Shaping a minibinder against a 3-keto-disaccharide hydrolase domain

The target is a 3-keto-disaccharide hydrolase domain-containing protein from Bacteroidales. Its site is a surface of beta strands bordered by loops, which a 76-residue minibinder meets mainly through its first strand and second helix.

Target sequence: MKKLLVALFALGTLTANAQTFKDTFDSNSMGWTEISGKDGEAVIKEGVMHLEGKKSGGLSLLGGVKDASEIMTHCFTNIDVQKNFEIKCKANVKKINENNMVGIVLDYLDDRNFMLFAIDDKQAYFLQYRDGDLVGAAKNLLKVTKKKDTRFDFSIKSTYKKLEFFVNGMLALELRYRDLISNGVGFYTYGAQVADFDDLELIQ

Starting binder: MSRSSFRVDLDFSDGFIPFSSEELRRRFFEIARRAGLRPDGASYDPDRKVLRLEFPDEASSRVFQRNEFPRFLREL

Structure prediction before any mutation:
């Protein structure tokens, strides 16, 4: 059984307070959008946010193109995006390969306006959409110690100078600062993927 | 009036493209055409770090941007 914890942290007489909000997905306490459909789902169950995308995409034997599933859920937070913050979570996937992804969403206003930080089996990716257009992108190789990890600790740190994406404690992407317009955050899968997200932390 | 391409300009400041604009265009065309799309062009301005992708219409660009760009980005 996972519990929602709210932590106020203060040390000494001169230490600034750090604010931590946690979601352990014992209930839908943050107002997460849930999805239920034949092509995939995003649902809080059994103490996790469970995402499942069913369509792998790719080319058919007849040369056609199949659409890959994209599953994205979100909630709106109380983070002041104009100040420093960190978002952290854990993800556990069934399988990771070159045809699927798992990640977290930042700066979500709607499904035409968001930032995405995601991984496949070899690389980390950043994608930024504005008004339905892809306006920014980056990638970097993941440093992995095992062939097929299925458990990932994700972190994004936002400061006035940069955005940093960490995977299992290792810096995967370092990006110059970009204006954030929303306090929406979320989870994401691409392709045929099953991912359970848990232990969300919002630190500011 | 002649038809103009639908252009998508990507801030690629934090990325690296290890090959020429000619090779970039060829890779973009290969991936887009495999996806059943009709690309019009691709270029990279290394001074401004802007990746430009060109399509005949908005609908084609949106399919590529949402469904095929991860594969394209993986191969850059």
């Amino acid at each position: 059984m996972k519990k929602l914890l709210v932590a106020l942290f203060a040390l000494g007489t001169l230490t600034a307070n750090a604010q931590t909000f946690k979601d352990t997905f014992d209930s839908n306490s943050m107002g997460w959008t849930e999805i239920s459909g034949k092509d995939g789902e995003a649902v809080i169950k059994e103490g996790v946010m469970h995402l499942e995308g069913k369509k792998s995409g790719g080319l058919s034997l007849l040369g056609g193109v199949k659409d890959a599933s994209e599953i994205m859920t979100h909630c709106f937070t109380n983070i002041d995006v104009q100040k420093n913050f960190e978002i952290k979570c854990k993800a556990n996937v069934k399988k990771i390969n070159e045809n699927n992804m798992v990640g977290i969403v930042l700066d979500y206003l709607d499904d035409r306006n968001f930032m995405l930080f995601a991984i496949d089996d070899k690389q980390a990716y950043f994608l930024q959409y504005r008004d339905g257009d892809l306006v920014g992108a980056a990638k970097n190789l993941l440093k992995v110690t095992k062939k097929k990890d299925t458990r990932f600790d994700f972190s994004i740190k936002s400061t006035y100078k940069k955005l940093e994406f960490f995977v299992n404690g290792m810096l995967a992407l370092e990006l110059r600062y970009r204006d954030l317009i929303s306090n929406g955050v979320g989870f994401y899968t691409y392709g045929a993927q099953v991912a359970d997200f848990d232990d969300l932390e919002l630190i500011q | 009036m002649s038809r103009s391409s639908f252009r998508v300009d990507l801030d690629f400041s934090d990325g690296f493209i290890p090959f020429s604009s000619e090779e970039l265009r060829r890779r973009f065309f290969e991936i887009a055409r495999r996806a059943g799309l009709r690309p019009d062009g691709a270029s990279y301005d290394p001074d401004r770090k802007v990746l430009r992708l060109e399509f005949p219409d908005e609908a084609s660009s949106r399919v590529f941007q949402r469904n095929e760009f991860p594969r394209f980005l993986r191969e850059l």

All structures and outcomes here are computed, and none has been checked in the lab. Each step mutates the incumbent, the best binder so far.

What do L10V and N67Q do together? On the binder's first strand, L10 rests against target L134 and V135. In its second helix, N67 makes a backbone hydrogen bond to target Y190.

Prediction: Modelled binding is greatly improved, and both mutations carry forward. V10 touches target L134, G136 and A137, while Q67 keeps the Y190 bond and adds one to the backbone of target A68. Valine's preference for strands and glutamine's longer reach could each contribute.

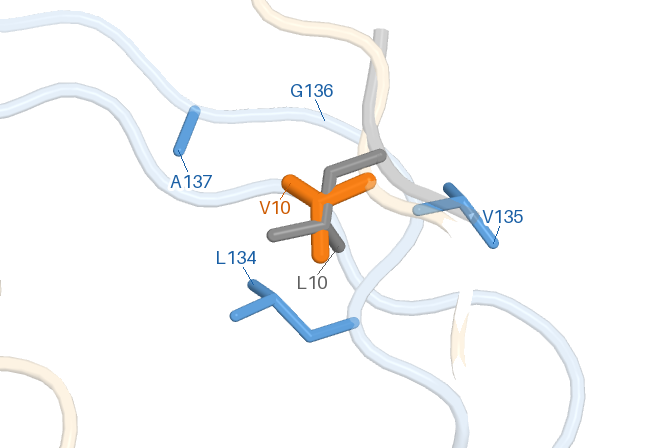
L10V beside target L134 to A137, with the old side chain gray, the new one orange and target residues blue. Dashes in these pictures mark polar contacts in a single prediction; only those that persist from model to model count as bonds in the text.

How about V10F, F12L and Q67D? Binder V10 and Q67 hold the contacts just described, and loop residue F12 leans on target A137.

Prediction: Computed binding is sharply reduced, so the incumbent stays. F10 touches only target L134, binder L12 and D67 have no steady contacts, and binder D11 loses its backbone pairing with target V135 and A137. The ring may pry the strands apart, and aspartate may suit its acidic surroundings poorly, but the effects cannot be separated.

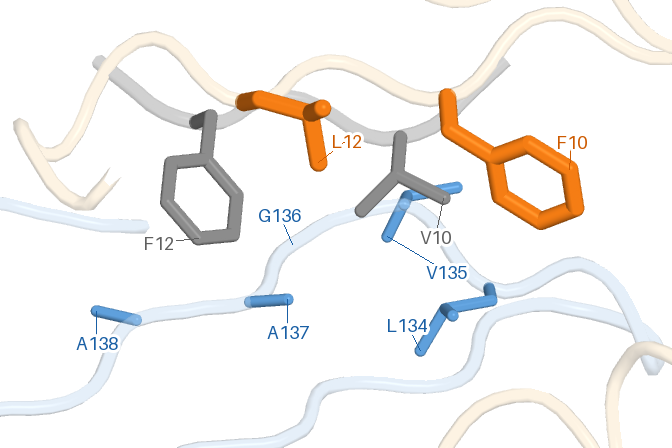
V10F and F12L alongside target L134 to A138.

What happens with D11Y? Besides pairing with the target strand, binder D11 forms salt bridges with target R176 and R178.

Prediction: Modelled binding is reduced, and D11 is retained. Tyrosine preserves the backbone pairing but forms neither salt bridge, and binder D14 lets go of target L175, R176 and R178. The two arginines probably favor a negative partner.

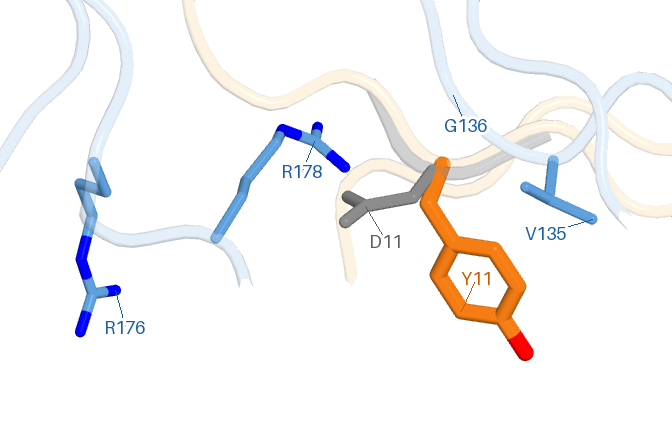
D11Y with target V135, G136, R176 and R178.

What about R62H and R71Y, both in the second helix? R62 contacts target G132 and forms a salt bridge with D133, close to the target's like-charged R112. Binder R71 hydrogen bonds to target Y190 and the S56 backbone.

Prediction: The pair reduces expected binding and is dropped. H62 only grazes target G132 and D133, while Y71 lies against target G57, G58 and Y190 and bonds to the G58 backbone. A rigid ring may fit this loop awkwardly, though either mutation could be responsible.

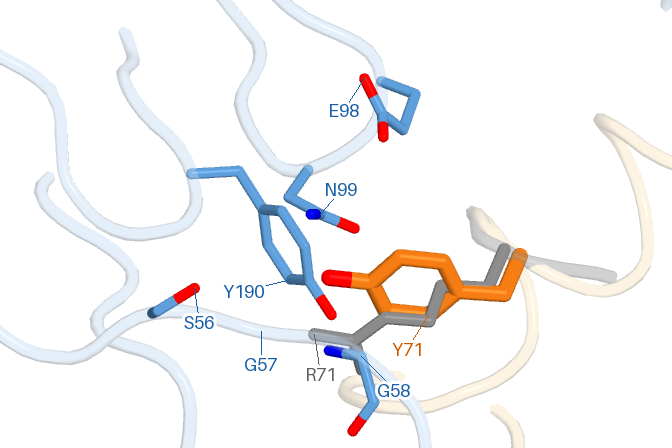
R71Y near target S56, G57, G58 and Y190.

What does G15M do? This binder loop glycine has no lasting contact with the target.

Prediction: Computed binding is improved, and M15 joins the incumbent. It settles against target A138 and K139. Covering that surface with a flexible, nonpolar side chain seems to outweigh losses elsewhere, including binder D11's salt bridge to target R178.

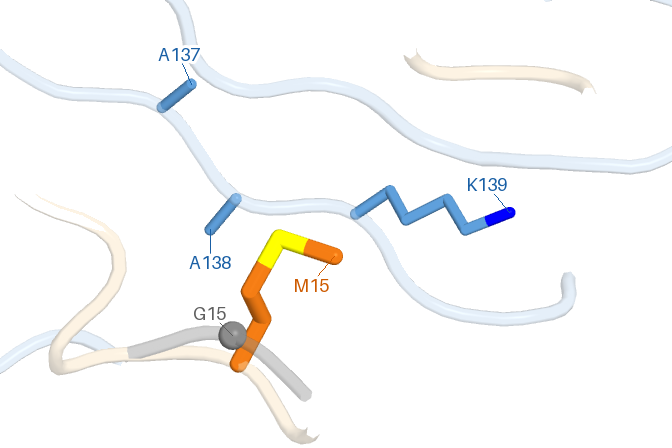
G15M next to target A137, A138 and K139.

How does P70H fare? The proline sits in the second helix, against target M101.

Prediction: This improves modelled binding and is kept. H70 still touches target M101 and also reaches Y125 and Y190, although binder L73 and R74 lose backbone hydrogen bonds. Its ring plausibly suits the tyrosines, and removing proline may relax the helix.

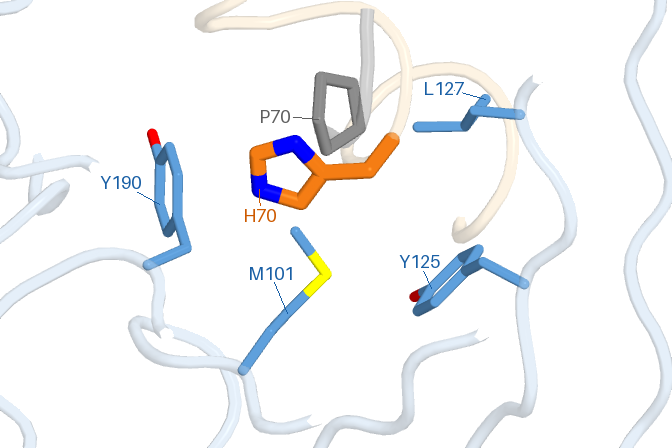
P70H among target M101, Y125, L127 and Y190.

What comes of E68L? This glutamate in the second helix has no steady target partner.

Prediction: Expected binding is essentially unchanged, and the incumbent stands. L68 meets target V65, but binder A35 loses its backbone bond to that same residue, so gain and loss may cancel.

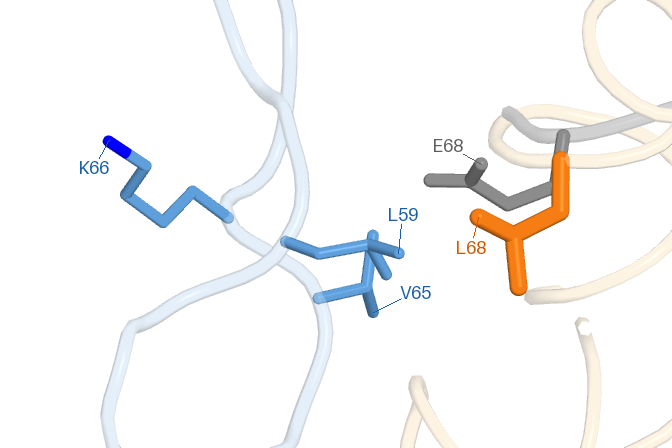
E68L with target L59, V65 and K66.

What if R34L, Q67E and L73M come together? R34, in the first helix, touches target L59. In the second, Q67 bonds to target A68 and Y190, and L73 lies across target Y125, A137 and K139.

Prediction: Modelled binding is reduced, and none is adopted. L34 and M73 preserve the old packing, with M73 adding target A138. E67 loses target A68 and puts negative charge near target D67. Repulsion is a likely cause, though it is not isolated here.

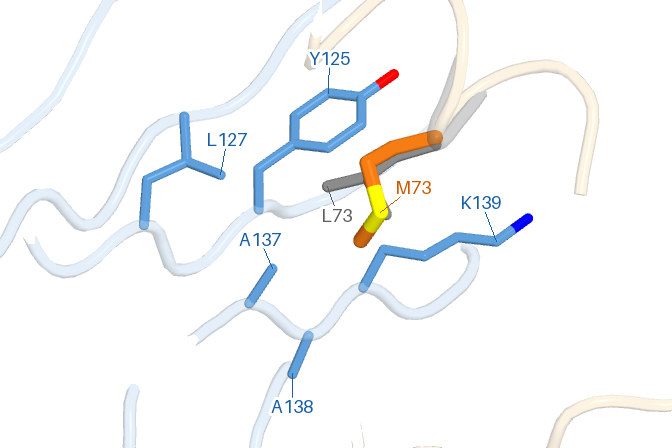
L73M beside target Y125, A137, A138 and K139.

Where do D14W, V63A and R74N lead? Loop residue D14 forms salt bridges with target R176 and R178. In the second helix, V63 touches target V65, and R74 pairs with target D120 and D121.

Prediction: Computed binding is reduced, leaving the incumbent in place. W14 spreads over target F126, A137, A138, L175 and R178, A63 loses contact, and N74 bonds to target Y125. The added packing may not repay the salt bridges lost at both charged patches.

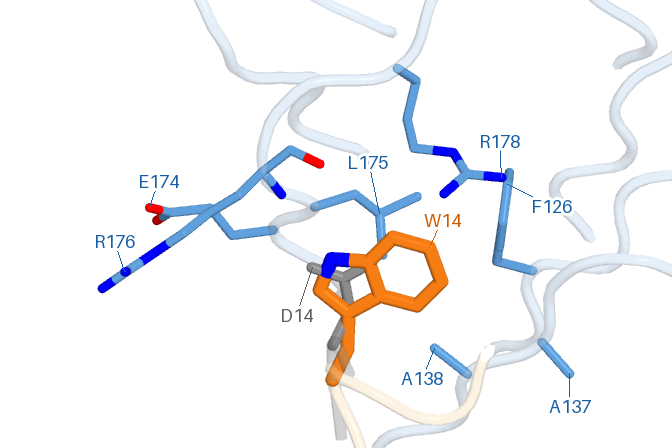
D14W among target F126, A137, A138, L175, R176 and R178.

What is the effect of R33M, R62H and F69V? R33, in the first helix, has no regular target contact. R62 engages target G132 and D133, and F69, in the second helix, covers target L127, L134 and A137.

Prediction: Expected binding stays about level, so the set is not kept. Neither M33 nor H62 holds a steady contact, while V69 retains target L127 and L134. Binder R62's salt bridge appears dispensable, which points tentatively to R71Y as the earlier problem.

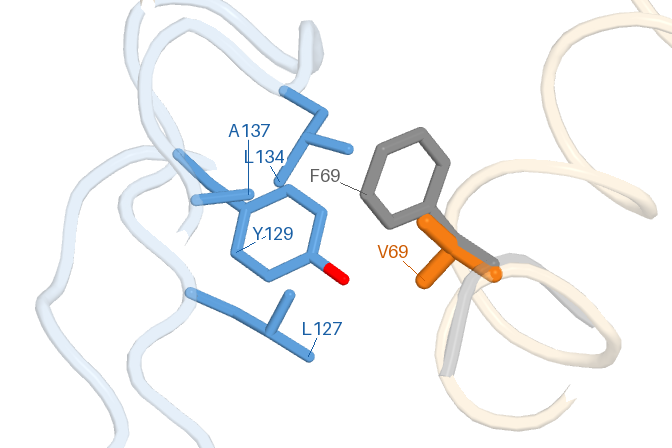
F69V with target L127, Y129, L134 and A137.

How do E68I and R71N behave? Binder E68 still lacks a partner, while R71 now hydrogen bonds to target N99 and the G57 backbone.

Prediction: There is no clear change in modelled binding, and the incumbent holds. I68 touches target V65, and N71 makes no stable contact. Binder R71's hydrogen bonds may matter little, or the isoleucine may offset their loss.

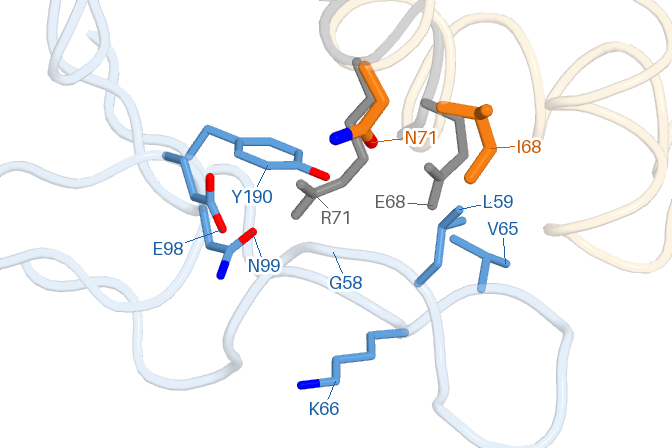
R71N and E68I near target L59, V65, N99 and Y190.

What follows from F12L, V63R and E68F? Binder F12 rests on target A137 and binder V63 on target V65, while E68 remains unengaged.

Prediction: Computed binding is improved, and all three carry forward. L12 keeps target A137, R63 forms a salt bridge with target D67, and F68 spans target L59 and V65. Binder R34 also gains a backbone bond to target S60. Complementary charge and broader nonpolar cover probably secure this target loop, but no single mutation can claim the credit.

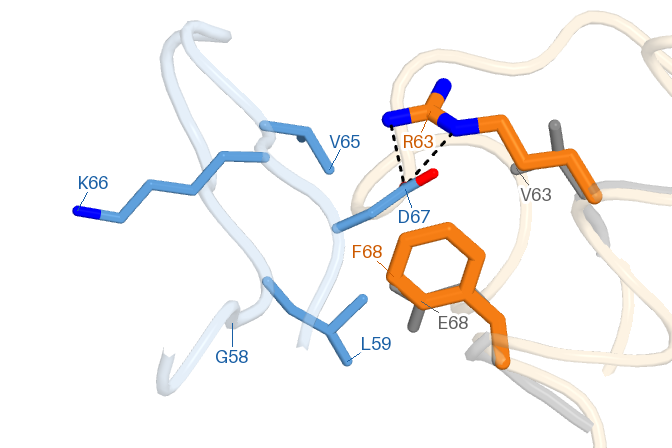
E68F and V63R beside target L59, V65 and D67.

What does Q67R change? Binder Q67 now touches target D67 and hydrogen bonds to target A68, E70 and Y190.

Prediction: Modelled binding is about the same, so glutamine stays. Arginine keeps those contacts except the bond to target E70. Any benefit from positive charge may simply balance that loss.

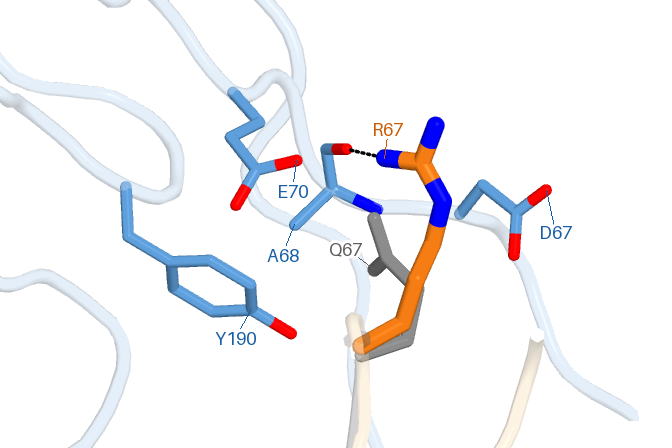
Q67R with target D67, A68, E70 and Y190.

How does F69I compare? In this incumbent, F69 sits against target L134 and A137.

Prediction: Expected binding is effectively unchanged, and F69 remains. Isoleucine contacts target L127 and L134, suggesting that this hydrophobic patch accepts several shapes.

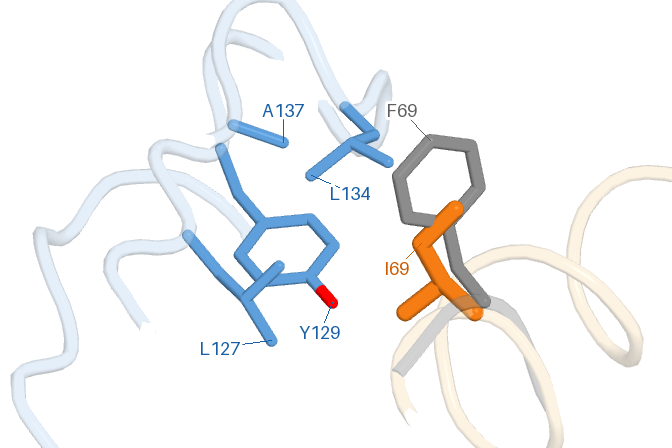
F69I near target L127, Y129, L134 and A137.

What about F69P, which replaces the same helical phenylalanine against target L134 and A137?

Prediction: Proline reduces computed binding and is discarded. It touches target L127 and L134 just as isoleucine does, so its own contacts do not explain the result. Lacking a backbone NH, it may distort the helix and shift the binder, consistent with binder R34 losing target L59 and S60.

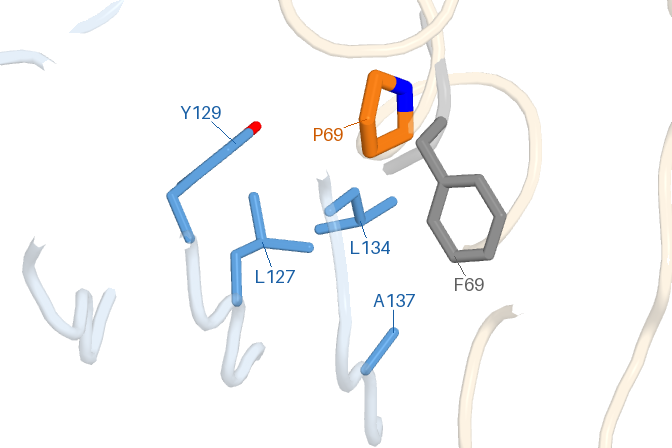
F69P beside target L127, Y129, L134 and A137.

The best design overall combines L10V, F12L, G15M, V63R, N67Q, E68F and P70H. Its predicted binding is greatly improved over the start, and its interface is modelled with confidence.

Final binder: MSRSSFRVDVDLSDMFIPFSSEELRRRFFEIARRAGLRPDGASYDPDRKVLRLEFPDEASSRRFQRQFFHRFLREL

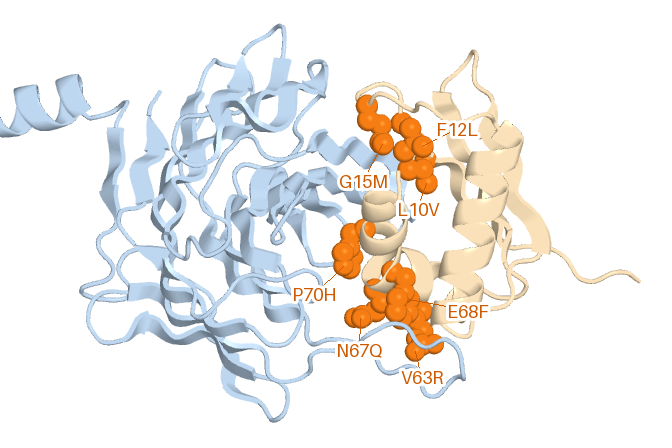
The final complex, with the target pale blue, the binder pale orange and side chains that differ from the start as orange spheres.

For this target, the predictions favor a binder strand paired with target V135 and A137, with compact valine at binder position 10 and methionine at 15. They also favor matched charges: acidic residues at binder 11 and 14 facing target R176 and R178, and arginines at binder 63 and 74 facing target D67 and the D120/D121 pair, respectively. Several of these preferences rest on combined mutations.

Along the binder's second helix, the models favor glutamine or arginine at 67, phenylalanine at 68 in company with R63, a hydrophobic side chain at 69 and histidine at 70. They argue against tyrosine at 11 and proline at 69 and, less certainly, against an acid at 67 or a bulky ring at 10, 14 or 71.